The target is a DUF982 domain-containing protein from the Rhizobium/Agrobacterium group: MIIVLMIAEANHAIAPLKIEWGSFETLSTVEGLARCLIDQWPADCTTDAYVTALMVCAAVLTGGDEDTAEDARAAFVDAAHEVGLSVSPDDDFI

The starting binder was a nanobody: QVQLVESGGGLVQAGGSLRLSCAASGRTSSIFSMGWFRQAPGKERDIVAAIIWNRGTTYYADSVKGRFTISRDNAKNTVYLQMNSLKPEDTAVYYCNAVLSLRSLDGDLMSWGQGTQVTVSS

The site covered two helical stretches of the target, A34 to D39 and D48 to T62, plus the loop residues T46, T47 and G63 to E66. Much of it was hydrophobic, including I38, V51, L54, M55 and A58, with charged residues around the edges. Numbering runs sequentially along each chain, without an antibody scheme. All structures and effects described here came from computation, not from experiment.

Carrying F32H+N54R+R55G, the binder was predicted to attach more firmly than at the start. In CDR1, F32 had rested against target I38, Y50 and L54. Histidine kept I38 and hydrogen-bonded to Y50, plausibly a good use of a ring that is also polar. In CDR2, R55G gave up packing on target T46, while the new R54 only grazed A43 and T46. Binder T57 also gained a hydrogen bond to the T46 backbone. No single substitution could be credited, and all three entered the running best.

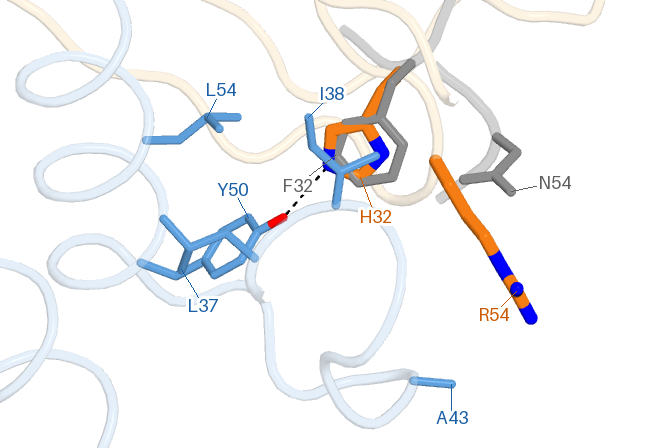
F32H and N54R near target I38, A43, Y50 and L54, with old side chains gray, new ones orange and target residues blue. Dashes in these pictures mark polar contacts in a single prediction; the text goes by what most predictions agree on, which may be fewer bonds.

After R103D+L109G+M110L, the binder was predicted to bind more loosely, and it could not be placed reliably on the target. In CDR3, L109 had packed on target I38, and M110 on A58 and L61. Glycine removed one side chain and leucine shortened the other's reach, while aspartate put a negative charge near target D39. Any of these could have hurt.

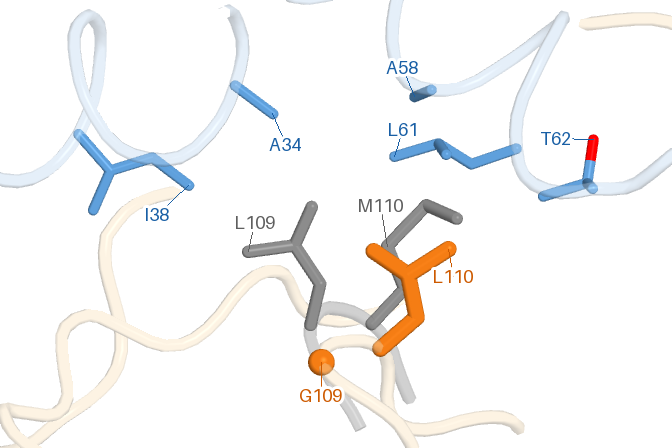
M110L and L109G beside target I38, A58, L61 and T62.

H32M+S33F+T57I was modeled next, and it appeared to impair binding severely. With no dependable structure, only the old contacts offered clues. Methionine could not replace the binder's hydrogen bond from H32 to target Y50, and isoleucine lacked the hydroxyl of T57, which had bonded to the T46 backbone. Phenylalanine also added bulk where serine had just brushed target L54 and M55.

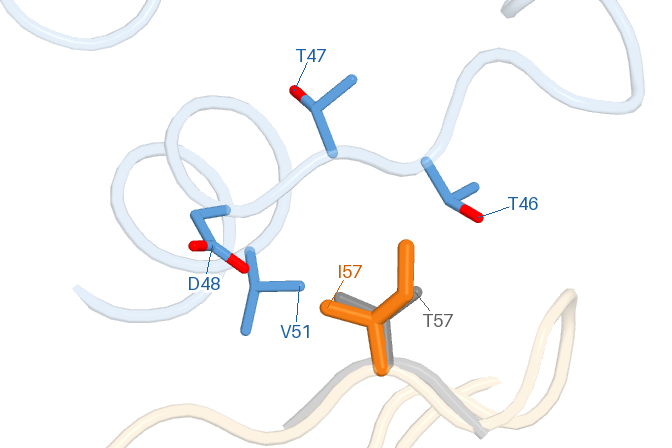
T57I laid onto the earlier design's pose, near target T46, T47, D48 and V51.

With H32Q+S101W, predicted affinity fell sharply, and the binder's position became uncertain. Glutamine can hydrogen-bond, but lacks the flat ring that H32 had set against target I38. Tryptophan replaced a small serine bonded to target D39, and may have been too large for that polar edge.

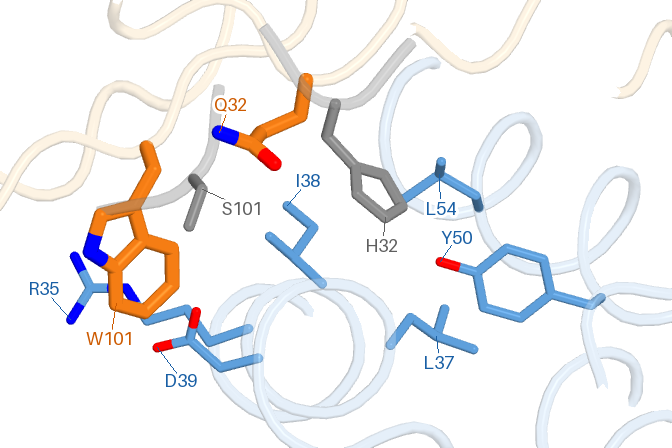
S101W and H32Q near target R35, I38, D39 and Y50.

Carrying A50L+Y59D+L109K, the binder was expected to attach far less firmly, and no convincing complex emerged. Binder Y59 had covered target V51, T52 and M55, and L109 had lain on I38, so two packing residues became charged. Leucine may also have crowded target M55, which the small A50 already reached.

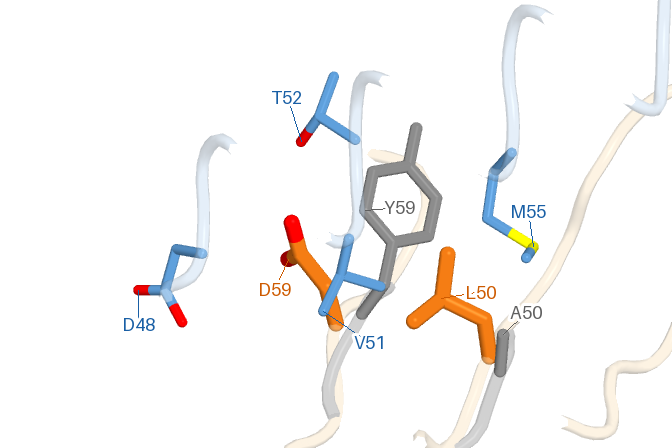
Y59D and A50L laid onto the earlier design's pose, beside target V51, T52 and M55.

After H32F+D108E+M110E, predicted binding was much looser, with no settled orientation. Restoring phenylalanine removed the group that bonded to target Y50, while binder D108 had no lasting contact to lose. M110E was a natural suspect, since it offered a carboxylate to the nonpolar target residues A58 and L61.

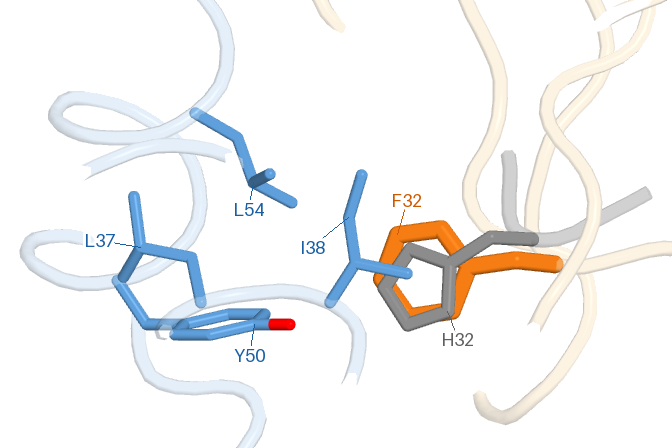
H32F among target L37, I38, Y50 and L54.

Modeling H32M+I52V+R103H suggested a major loss of binding, and gave no trustworthy placement. The binder again lost the histidine that bonded to target Y50, and valine trimmed a side chain that had packed on Y50 and V51. Binder R103 had only skimmed target D39, so the contacts said little about its replacement.

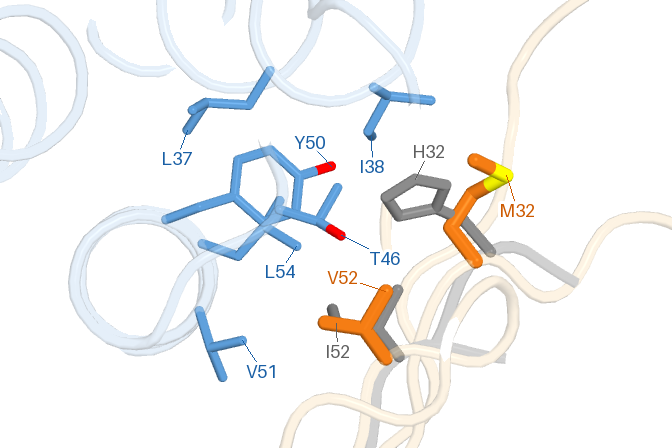
I52V and H32M near target I38, Y50, V51 and L54.

With Y59L+S101N, computed affinity dropped steeply, and the arrangement of the two proteins was unresolved. Leucine stayed hydrophobic but may have been unable to span target V51, T52 and M55 as the tyrosine ring had. Asparagine changed the geometry of the binder's hydrogen-bonding partner for target D39.

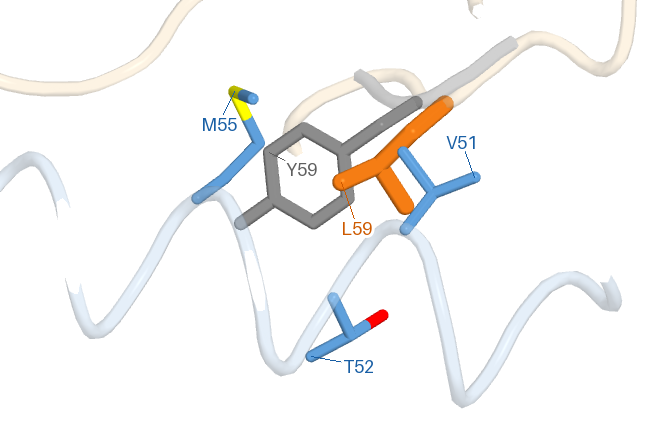
Y59L beside target V51, T52 and M55.

Carrying S33P+I52T, the binder was predicted to hold far less firmly, with no clear docking position. Threonine brought a hydroxyl to where isoleucine had packed on target Y50 and V51. Binder S33 had scarcely met L54 and M55 of the target, but proline could have distorted the backbone next to H32.

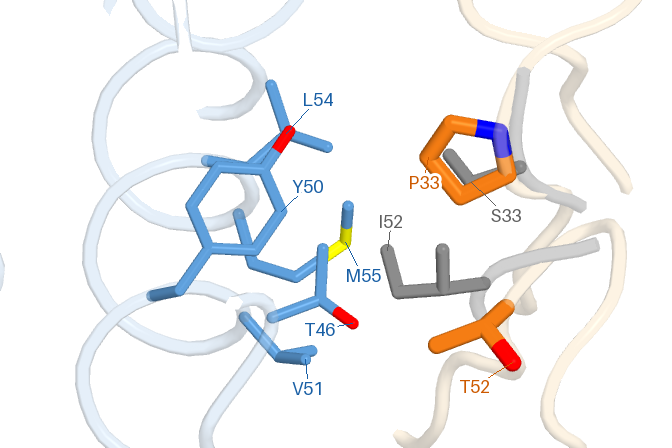
I52T and S33P laid onto the earlier design's pose, near target Y50, V51, L54 and M55.

After I52V+T57S+L100N, the binder was expected to bind much more loosely, and again could not be positioned with confidence. Binder I52 and T57 had both packed on target V51, and each lost a methyl group. L100, in light contact with target I38, turned polar. Several small losses of nonpolar surface may have added up.

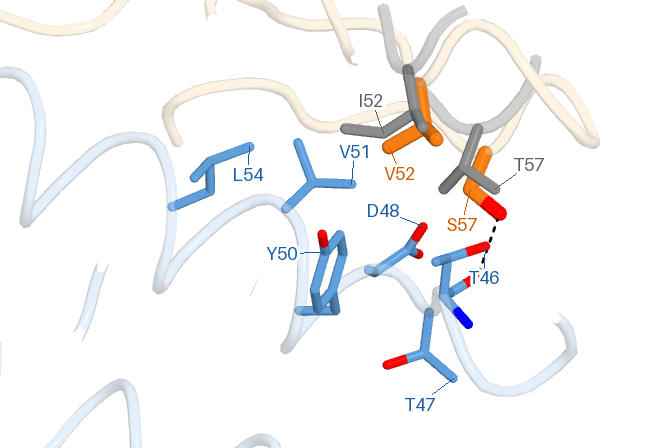
T57S and I52V near target T46, Y50 and V51.

In the model, I52L+S101N+L102G appeared to enhance binding. Leucine kept isoleucine's packing on target Y50 and V51 and also reached T46, perhaps because it branches farther from the backbone. Elsewhere contact thinned: N101 lacked serine's hydrogen bond to target D39, G102 lost a faint touch on R35, and binder M110 left L61. That made I52L the most visible gain, though it was not isolated. The result also showed that S101N, seen earlier with Y59L, could be tolerated. This design became the running best.

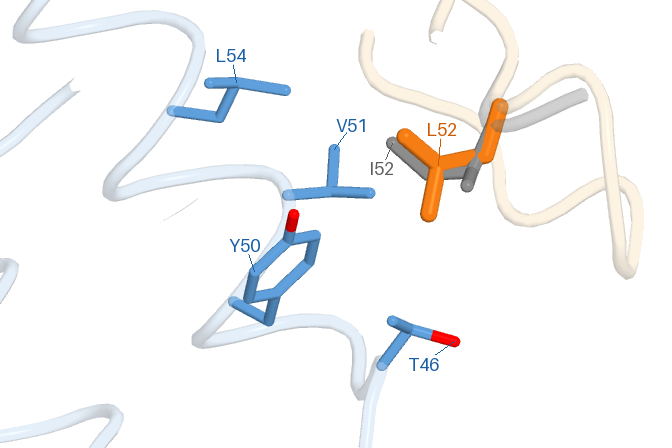
I52L among target T46, Y50, V51 and L54.

With L52V+S104T+D106T, predicted affinity fell a long way. The shorter valine held only target V51, losing T46 and Y50, although binder H32 picked up packing on Y50. Position 104 also lost its backbone hydrogen bond to target R35, suggesting that CDR3 had shifted. Position 106 made no lasting contact in either form.

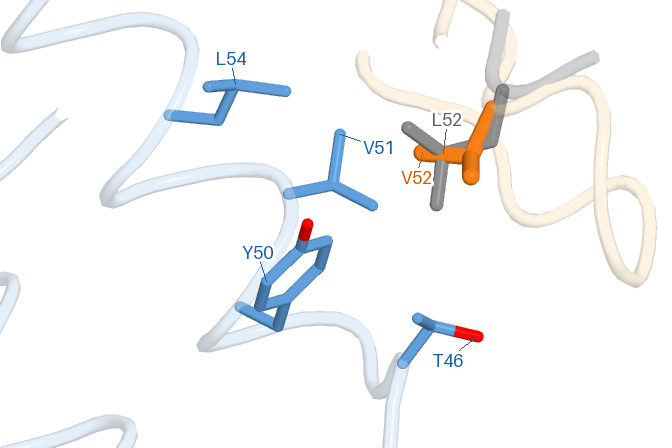
L52V with target T46, Y50, V51 and L54.

Carrying L52W+T58W+Y59N, the binder was expected to attach far more weakly, and the model found no reliable fit. Two large rings entered CDR2, one in leucine's place against target T46, Y50 and V51, the other where threonine had grazed V51. Crowding was plausible, as was a cost from losing the tyrosine over target V51, T52 and M55.

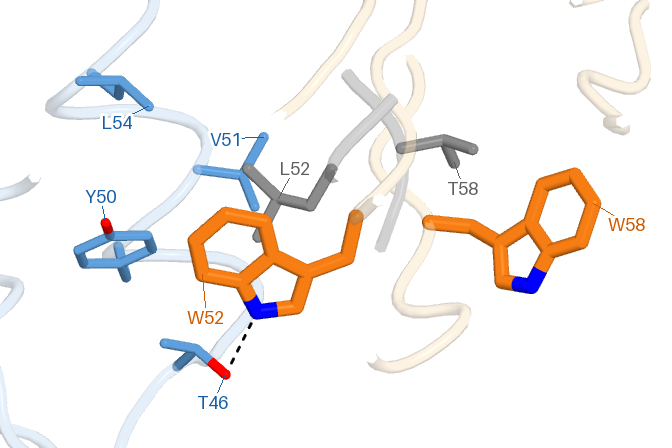
L52W and T58W near target T46, Y50, V51 and L54.

After A50P+Y59R, computed binding was much looser. The new contacts looked reasonable: proline touched target V51 as well as M55, and arginine lay against D48 and hydrogen-bonded to T52. But position 59 no longer covered V51 and M55, and proline may have strained the binder's strand. The polar gains apparently did not compensate.

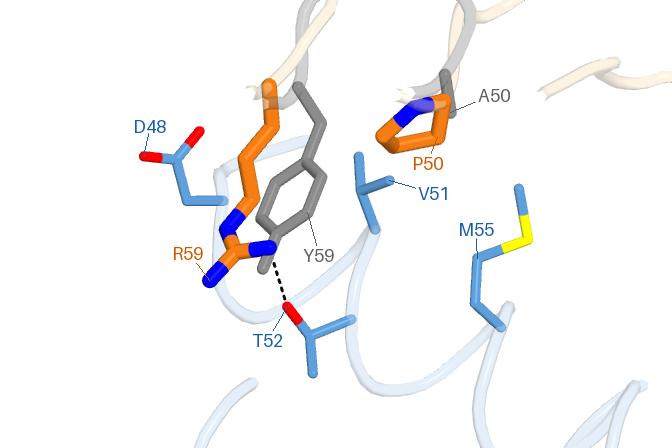
Y59R and A50P near target D48, V51, T52 and M55, with the old binder laid onto the new pose.

When H32F+L52I+N101D was modeled, it appeared to impair binding greatly. Phenylalanine packed on target I38, Y50 and L54 but could not make histidine's hydrogen bond. Isoleucine lost T46, Y50 and V51, only brushing L54, and binder Y59 slipped off target T52. Aspartate sat near target R35 but also near the like-charged D39, a possible further cost.

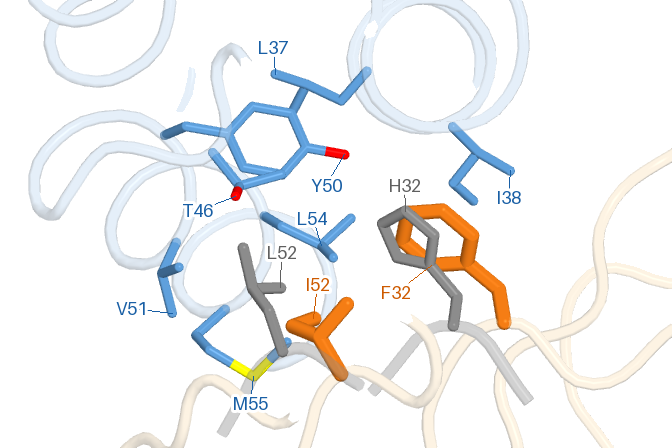
H32F and L52I near target I38, T46, Y50, V51 and L54.

With V99L+N101S, predicted affinity rose. Valine had packed on target I38, whereas the longer leucine reached L54 and A58, and binder M110 regained L61. Serine, the original residue at 101, touched target I38 and D39 as lightly as asparagine had. The contacts therefore pointed to a better hydrophobic fit at 99, without proving it. Both substitutions were carried into the running best.

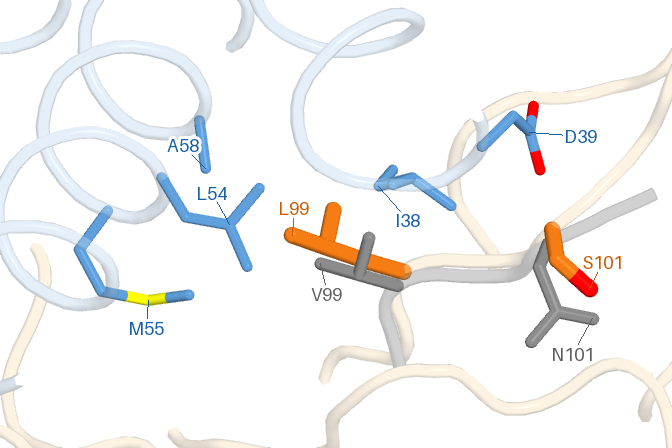
V99L and N101S near target I38, D39, L54 and A58.

Carrying L52E+D108E+M110F, the binder was predicted to attach far less firmly. Glutamate hydrogen-bonded to target T46 but abandoned Y50 and V51, and position 108 lost its slight contact with R35. Phenylalanine added target T62 to A58 and L61, yet binder framework residues F37, E44 and R45 lost their packing on A58, G64 and T62, respectively. The larger ring may have pushed that side away. New contacts from binder H32 and the L100 backbone did not rescue the design.

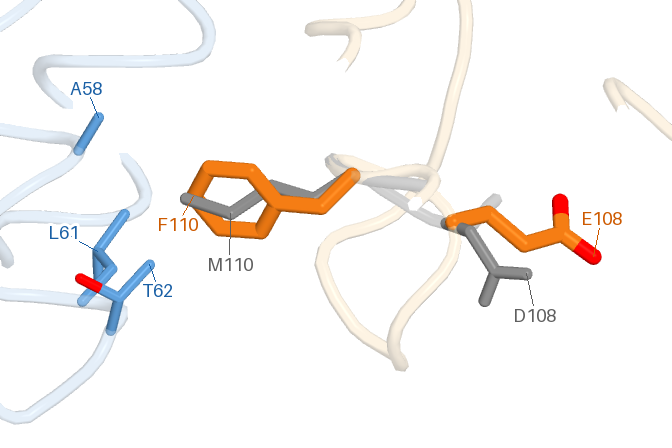
M110F and D108E with target A58, L61 and T62.

After L52I+S101R+L109H, the binder was predicted to bind far more loosely. Isoleucine kept target Y50 and V51 but lost T46, and histidine gave up leucine's packing on A34 and R35. Arginine lay on target I38 without pairing with D39. Although binder T57 regained its bond to the T46 backbone, L99 lost target A58 and G107 lost a backbone hydrogen bond to R35, suggesting that CDR3 had loosened.

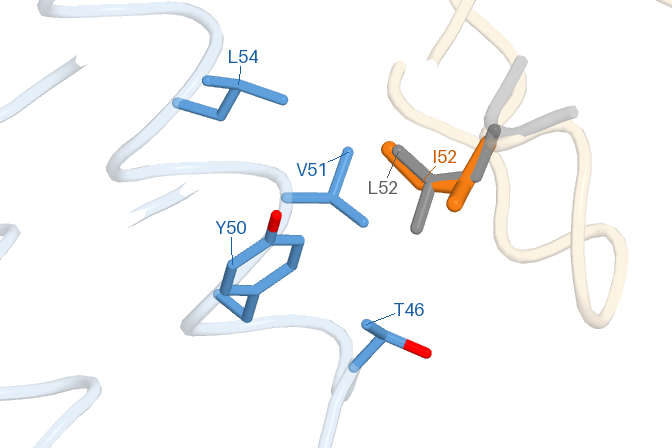
L52I beside target T46, Y50, V51 and L54.

Modeled together, L52I+T57I+L99I appeared to weaken binding. I52 retained only target V51, while I57 moved from V51 to T47 and D48, a more polar setting for a hydrophobic side chain. I99 kept target L54 but traded A58 for I38. At both 52 and 99, branching close to the backbone seemed to fit less well than leucine's shape.

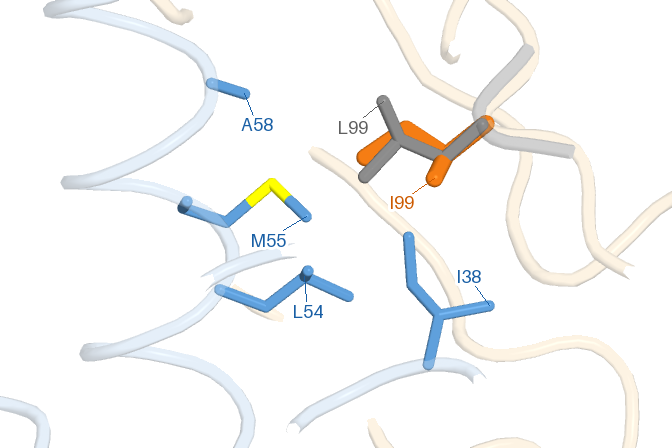
L99I among target I38, L54, M55 and A58.

The best design overall carried F32H+I52L+N54R+R55G+V99L+L102G. It had a confidently modeled interface and was predicted to bind far better than the start: QVQLVESGGGLVQAGGSLRLSCAASGRTSSIHSMGWFRQAPGKERDIVAAILWRGGTTYYADSVKGRFTISRDNAKNTVYLQMNSLKPEDTAVYYCNALLSGRSLDGDLMSWGQGTQVTVSS

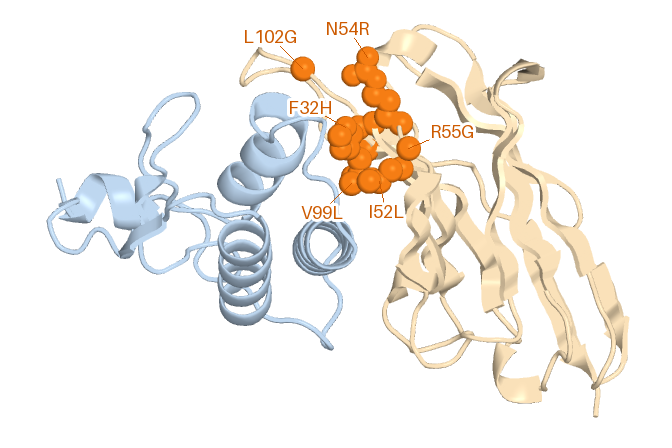
The whole final complex, with the target pale blue, the binder pale orange and side chains that differ from the start as orange spheres.

For this target, the predictions favor close nonpolar packing along the helices, with a few hydrogen bonds at the margins. On the binder, that means leucine at 52 against target T46, Y50 and V51, leucine at 99 against L54 and A58, and histidine at 32 to touch I38 and bond to Y50. It also means keeping the binder's small A50 on target M55, T57 on V51, and the broad Y59 ring across V51, T52 and M55. Binder L109 covers target A34 and R35, and the flexible M110 covers A58 and L61, with framework residues F37, R45 and W112 meeting target T62. Near the charged R35 and D39, small residues suit CDR3, with G102 and G107 bonding through their backbones.

The predictions disfavor charges on the hydrophobic patch, shorter or beta-branched residues at binder position 52, bulky residues at 101, and replacing H32 or Y59. Because substitutions always came in groups, these preferences are inferences, best supported at 32, 52 and 59, where several alternatives were tried.